# Side-chain swaps in a minibinder against *Sphingomonas* NusG

The surface that the minibinder covered on the *Sphingomonas* transcription antitermination factor NusG comprised a largely hydrophobic patch of sheet, one face of a helix and an extended loop. The 66-residue binder met it with its fourth strand, its helix and the loop joining them.

Target sequence: MGRAVEADDWCILTTASVRTLALAASLRESGMRAWTPVRTERRKGRGKSRNEVVSFDVAITPTFVFVGAEHKAELIQAGYLPVSPYPAFRIMRHRGAIPVIADASLAPLRAAEDRFRRSLLKSTRQRVEAGTTWRMTKGAFAGMTGIVERGGDKDARVSFGSGFVVTIASYLFGTDVVQAGTEPDLGLAA

Starting binder: QKTKIIKQGEATGTLTYLPDGKAEIIITYKDKDGNEQEETFILYGFEPDDDEIEFFVLALINVFTQ

Backbone model:
């Protein structure tokens, strides 16, 4: 008799480490609520084929994939098929029961995923040049366009006119702040 | 209350089995600034002495200590 399963609960699947991302992708392609935390790594391409730095995804929790608890019956059924439509997996079980994890409990993993993403962005941050024009895409100032007064590799001062100046971290340029067109927009003066 | 402690380096995973098949996992670790951090995971449908959950605790420790 335990706690009733909630609509946003997750079951935990296990698989071979190398299949973790493929399993999560296959389940999502079939329309299931499936997720495994992922980070991006960068390294030189193998075999010298492309002589470039390449990006590829790595599972943060190798072997473990989270799947919405609502899919439990379908996944049990798939395990009985002689040929599964998914990469090989098992549903985590304890004494015949299939335990679930509350959605709120996954928040630290989502935060870890986001932390890795931000760290990668900081390691590839672009230089922001004075005189360039940029537009805010988020926050209270979304839609405002400004000119960089002072650039830098850590932050930049952006003027939006009338003494309104904001210091913006350089790694936000390209995502939260996007470069405006090179032509003045005469419509904005109206 | 049955509790298992799994250590890896300076990080600790504390698994506590609670009534009604509830399991609580607390990951204690130092972040890259050296500050102590704690993350809590709640699972349901568990009974004591499940080895598979211990491997899951180890995976969680690795998330926060990479």
């Amino acid at each position: 008799m335990g706690r009733a399963v909630e609509a946003d609960d997750w079951c935990i699947l296990t698989t071979a480490s190398v299949r973790t991302l493929a399993l999560a992708a296959s389940l999502r392609e079939s329309g299931m609520r499936a997720w495994t935390p992922v980070r991006t790594e960068r390294r030189k391409g193998r075999g010298k084929s492309r002589n470039e730095v390449v990006s590829f995804d790595v599972a943060i929790t190798p072997t473990f994939v989270f799947v919405g608890a609502e899919h439990k019956a379908e996944l049990i059924q798939a395990g009985y098929l002689p040929v599964s439509p998914y990469p090989a997996f098992r549903i985590m079980r304890h004494r015949g029961a299939i335990p679930v994890i509350a959605d709120a409990s996954l928040a630290p993993l989502r935060a870890a995923e986001d932390r890795f993403r931000r760290s990668l962005l900081k390691s590839t941050r672009q230089r922001v040049e004075a005189g360039t024009t940029w537009r805010m895409t988020k926050g209270a100032f979304a839609g405002m366009t400004g000119i960089v007064e002072r650039g830098g590799d850590k932050d930049a001062r952006v003027s939006f006119g009338s003494g309104f100046v904001v210091t913006i971290a350089s790694y936000l340029f390209g995502t939260d702040v996007v470069q405006a067109g090179t032509e003045p927009d005469l419509g904005l003066a109206a | 209350q049955k509790t298992k402690i799994i250590k890896q380096g300076e990080a600790t995973g504390t698994l506590t089995y609670l009534p009604d098949g509830k399991a609580e996992i607390i990951i204690t670790y130092k972040d890259k600034d050296g500050n102590e951090q704690e993350e809590t995971f709640i699972l349901y449908g568990f009974e004591p002495d499940d080895d598979e959950i211990e491997f899951f605790v180890l995976a969680l420790i690795n998330v926060f200590t990479q």

All structures and effects described here were computed, and none rests on a binding measurement. Each mutant was made from, and compared with, the best design so far, called the template.

## 1. G21R and F55R

Binder G21, in a loop, had no stable contact with the target, while F55, in the helix, grazed target F64. With both swapped for arginine, predicted affinity rose, and the mutant became the template. R21 brushed target H94 and A97, R55 settled against target F64, and binder F56 lost contact with target M92. Arginine's long stem may have suited the aromatic ring, but the gain could not be assigned to either swap alone.

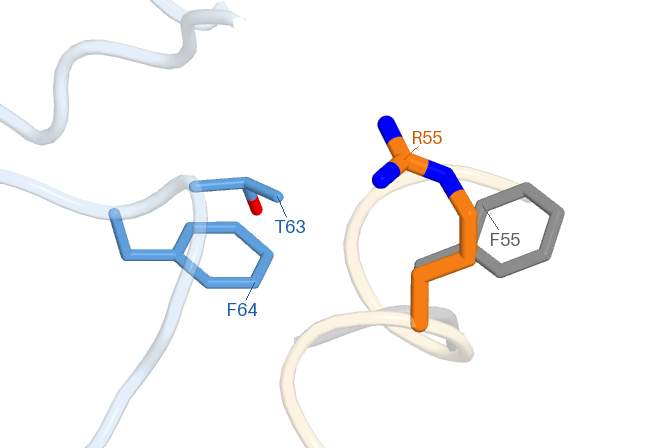
F55R beside target T63 and F64, with the old side chain in gray, the new one in orange and target residues in blue. These views use one predicted model apiece and draw its polar contacts as dashes; only those that persist from model to model count as bonds in the text.

## 2. R55L

Binder R55, lying against target F64, was replaced by leucine. The mutant scored below the template and was discarded. L55 only skimmed the ring, suggesting that hydrophobicity could not replace arginine's reach or polar tip.

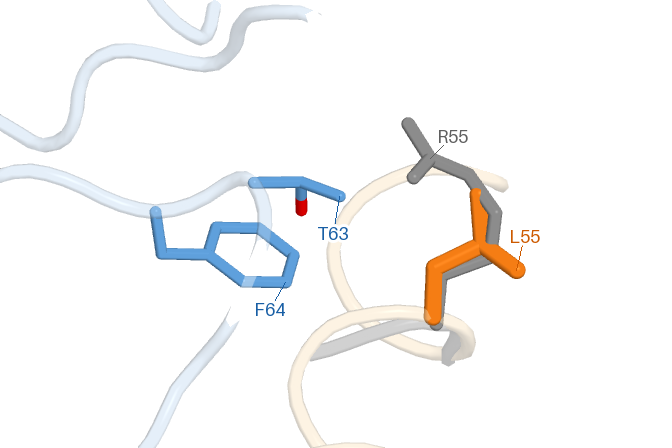
R55L with target T63 and F64.

## 3. F56L

Leucine replaced F56 of the binder helix, which sat among target I12, F64, F66 and I101. Predicted affinity was essentially unchanged, and the template was retained. L56 kept only target F64, and binder E52 lost its hydrogen bond to target T14. The contacts did not explain why these losses were tolerated.

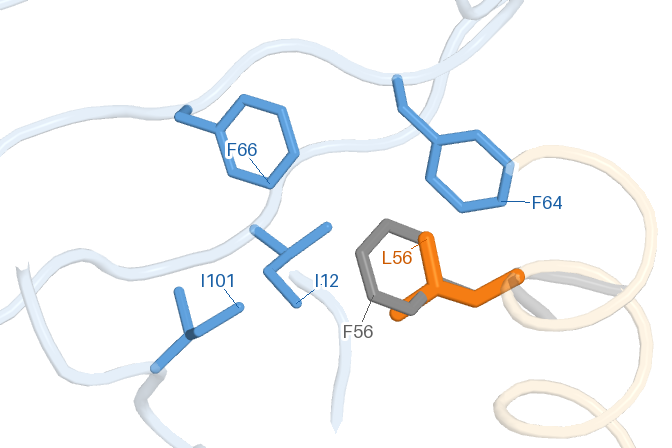
F56L among target I12, F64, F66 and I101.

## 4. F41N

F41, on the binder's fourth strand, rested against S105, P108 and L109 of the target helix. Swapping it for asparagine was predicted to weaken binding greatly, so F41 stayed. The mutant could not be placed reliably on the target. A small amide was probably a poor substitute for a ring covering proline and leucine.

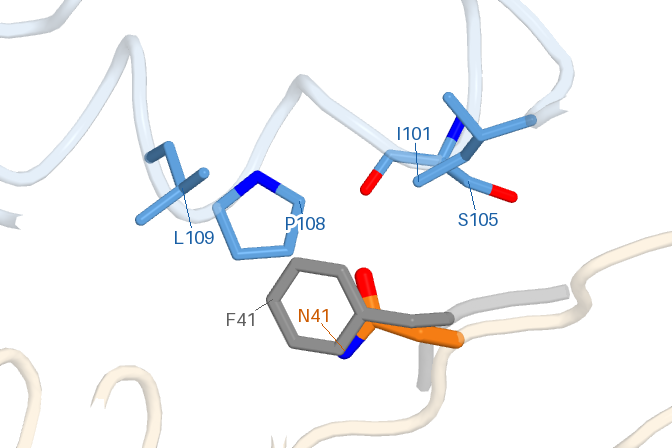
F41N with target I101, S105, P108 and L109.

## 5. F64L

The binder's own F64, late in its helix, leaned on target P108 and was changed to leucine. The modelled interface deteriorated, and the swap was dropped. L64 made only glancing contact with target P108 and R115. Binder A59 gained target T61, but binder F41 lost target L109, hinting that the larger ring had also supported neighbouring packing.

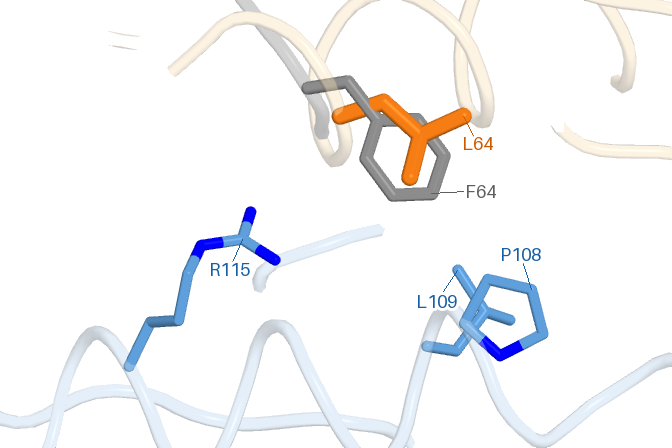
Binder F64L near target P108, L109 and R115.

## 6. F41S

Serine was substituted for binder F41, the ring covering target S105, P108 and L109. Predicted affinity fell steeply, and the template stood. As with asparagine, no trustworthy bound arrangement emerged. Both results pointed to a need for nonpolar bulk, although neither showed that it had to be aromatic.

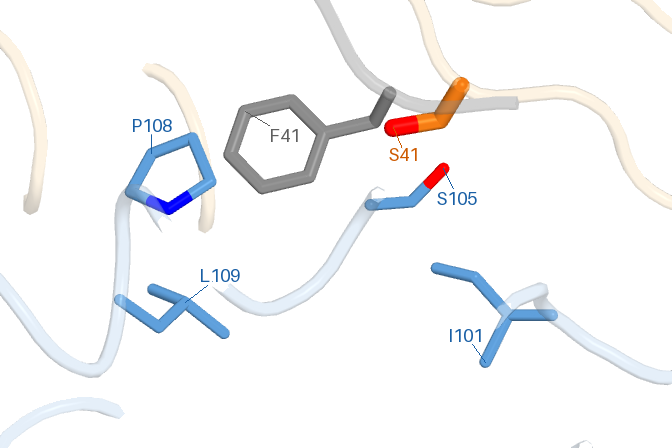
F41S with target I101, S105, P108 and L109.

## 7. E52Q

E52, early in the binder helix, hydrogen-bonded to target T14 and lay against target M92. Its glutamine counterpart scored below the template and was not kept. Q52 preserved the M92 contact but not the hydrogen bond. Since the side chains are similar in size, the charged carboxylate was probably the better partner for the threonine hydroxyl.

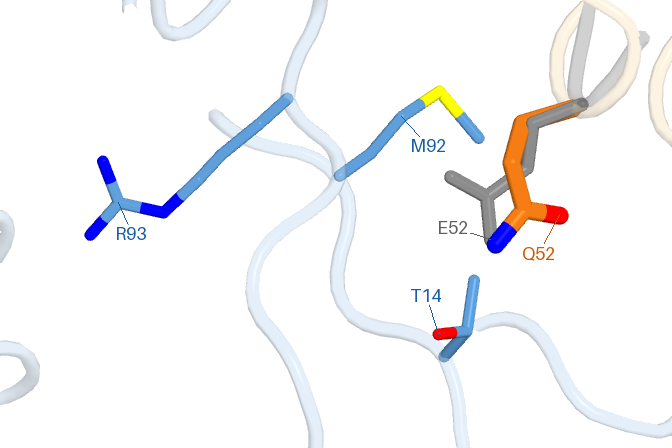
E52Q beside target T14, M92 and R93.

## 8. A59V

Valine replaced A59, which faced target F64 from the middle of the binder helix. The modelled interface improved, and the swap entered the template. V59 kept that contact and also reached target T61, so its added methyl groups apparently filled space that alanine had left open.

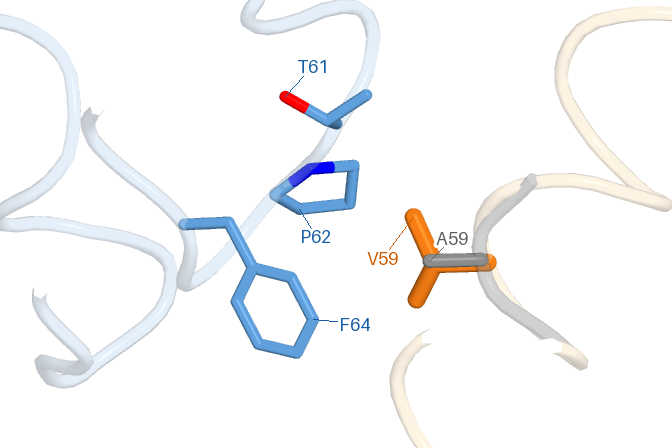
A59V with target T61, P62 and F64.

## 9. R55K

In this template, binder R55 both lay on target F64 and hydrogen-bonded to target T63. A swap to lysine was predicted to weaken binding, and arginine was retained. K55 lost the hydrogen bond and scarcely met the ring. Together with R55L, this suggested that neither positive charge nor a nonpolar chain sufficed, and that the flat, hydrogen-donating guanidinium group mattered.

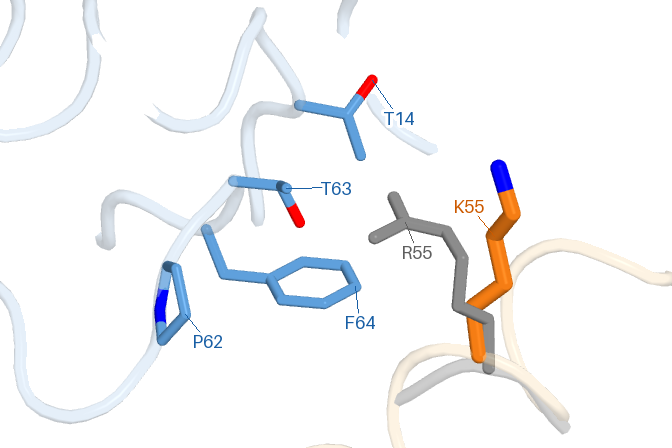
R55K near target T14, P62, T63 and F64.

## 10. I42Y and D50R

Tyrosine replaced binder strand residue I42, whose backbone hydrogen-bonded to target A102 and S105, and arginine replaced binder loop residue D50, which touched target H94. The mutant scored far below the template and was set aside. Its placement was too uncertain for contacts to be read. The added bulk on the strand, the charge reversal in the loop, or both could have been responsible.

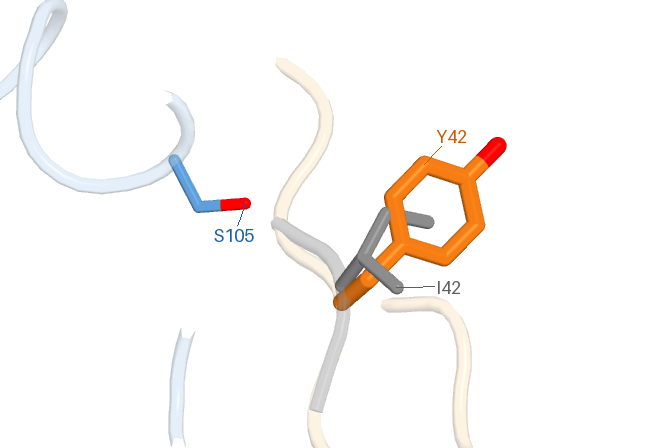
I42Y beside target S105.

## 11. L43D and V63A

L43, on the binder strand against target I101, became aspartate, while V63, on the binder helix against target I60 and L109, became alanine. Predicted affinity fell sharply, and neither swap was kept. D43 still adjoined target I101, whereas A63 merely brushed target I60, T61 and F116. Binder F64 gained target L109, and binder Y44 lost its packing against target V100. A charge beside isoleucine and reduced hydrophobic cover were both plausible costs, but they could not be separated.

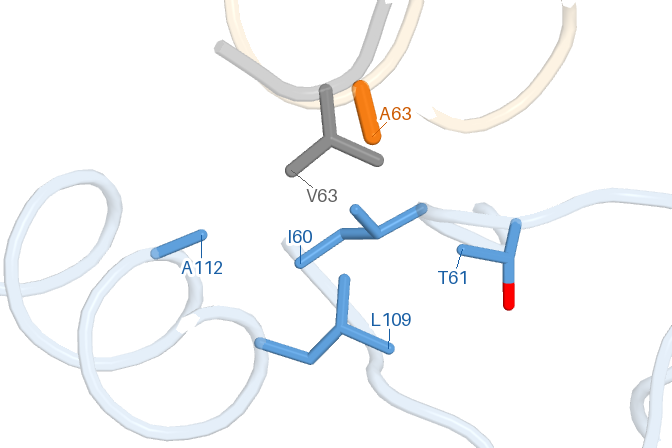
V63A with target I60, T61, L109 and A112.

## 12. E47P and L60M

Proline replaced E47, which met target H94 from the binder loop, and methionine replaced L60, which met target L109 from the binder helix. The modelled interface deteriorated markedly, leaving the template unchanged. P47 contacted target H94 and R95, the backbones of binder P47 and D49 hydrogen-bonded to H94, and M60 added target T61. Meanwhile, binder F41 lost target S105 and binder F46 lost target M92. This mixture of gains and losses did not readily explain so large a decline.

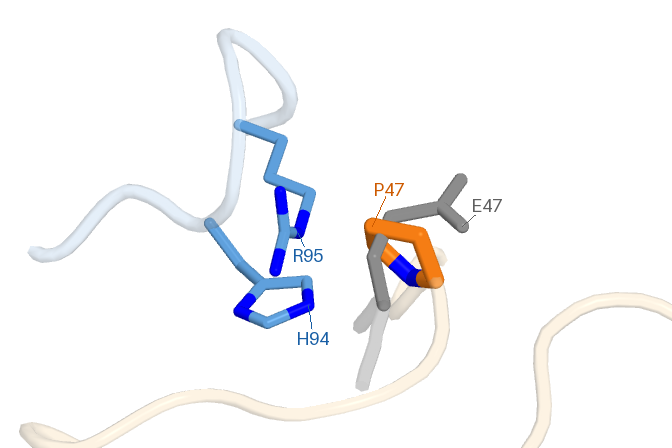
E47P beside target H94 and R95.

## 13. F46V

F46, in the binder loop, bridged target M92 and P99 and was swapped for valine. Predicted affinity rose substantially, and the mutant became the template. V46 kept only P99, while the backbones of binder P48 and D49 gained hydrogen bonds to target H94. Binder Y44, E47 and F56 lost packing against target V100, H94 and I12, respectively. The smaller side chain may have let the loop settle more favourably, although backbone bonds to H94 had also appeared in mutant 12 and were no guarantee of a gain.

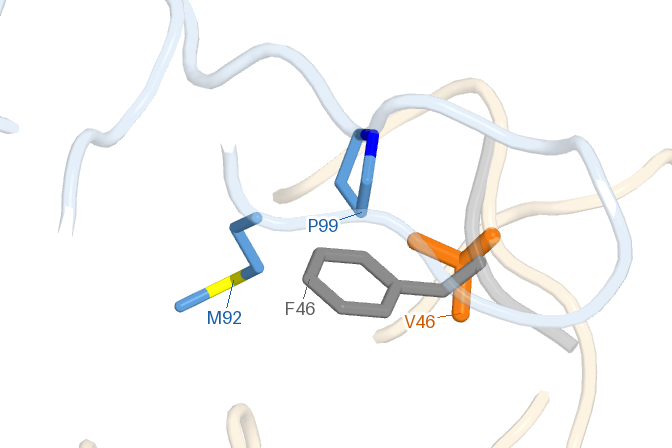
F46V with target M92 and P99.

## 14. Y44L

Binder Y44, on the fourth strand, lay along target R3 and paired its backbone with that of target V100. With leucine there, the mutant scored below the template, so tyrosine remained. L44 preserved both interactions and added packing against V100, and binder F56 regained target I12. The contacts alone did not account for the decline, though an aromatic ring may have suited the arginine's charge better.

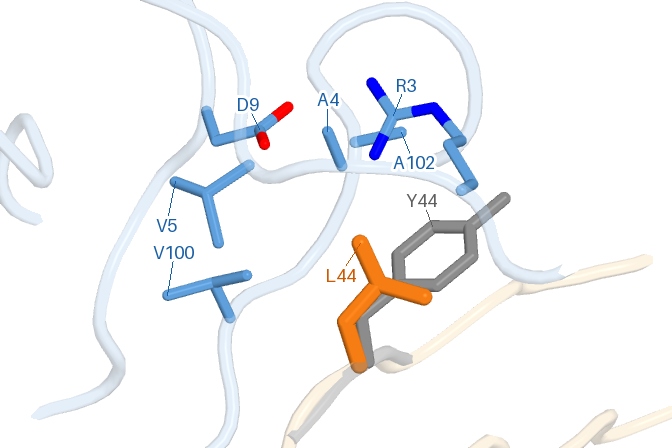
Y44L near target R3, V100 and A102.

## 15. I42L

Binder I42, whose backbone hydrogen-bonded to target S105, was exchanged for leucine. The mutant scored about level with the template and was not adopted. The bond persisted, as might be expected of a main-chain interaction, and binder I53 gained contact with target P99.

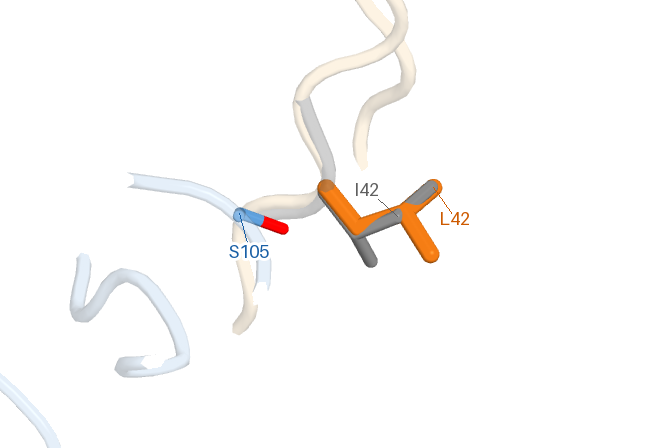
I42L beside target S105.

## The resulting design and the preferences of NusG

The best design was mutant 13, which carried G21R, F46V, F55R and A59V. It scored far above the starting binder, and its interface was predicted with confidence.

Final binder: QKTKIIKQGEATGTLTYLPDRKAEIIITYKDKDGNEQEETFILYGVEPDDDEIERFVLVLINVFTQ

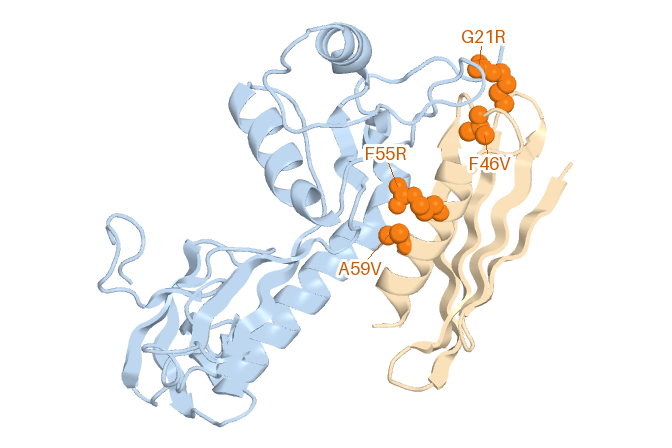
The final complex, with the target in pale blue, the binder in pale orange and the side chains that differ from the start as orange spheres.

The predictions favoured a binder that covered the target helix around P108 and L109 with large hydrophobic side chains, namely phenylalanine at binder positions 41 and 64, with L60 and V63 alongside. The binder strand supplied backbone hydrogen bonds at 42, where isoleucine and leucine served about equally, and at 44, where tyrosine was preferred to leucine. Facing target T61, T63 and F64, the binder helix did best with arginine at 55 and valine at 59. It also favoured glutamate over glutamine at 52 and tolerated leucine at 56. In the binder loop, valine at 46 was strongly preferred to phenylalanine.

The predictions argued against small polar residues at binder position 41, leucine or lysine at 55, and leucine at 64. They also strongly disfavoured I42Y with D50R, L43D with V63A, and E47P with L60M, although these swaps were judged only as pairs.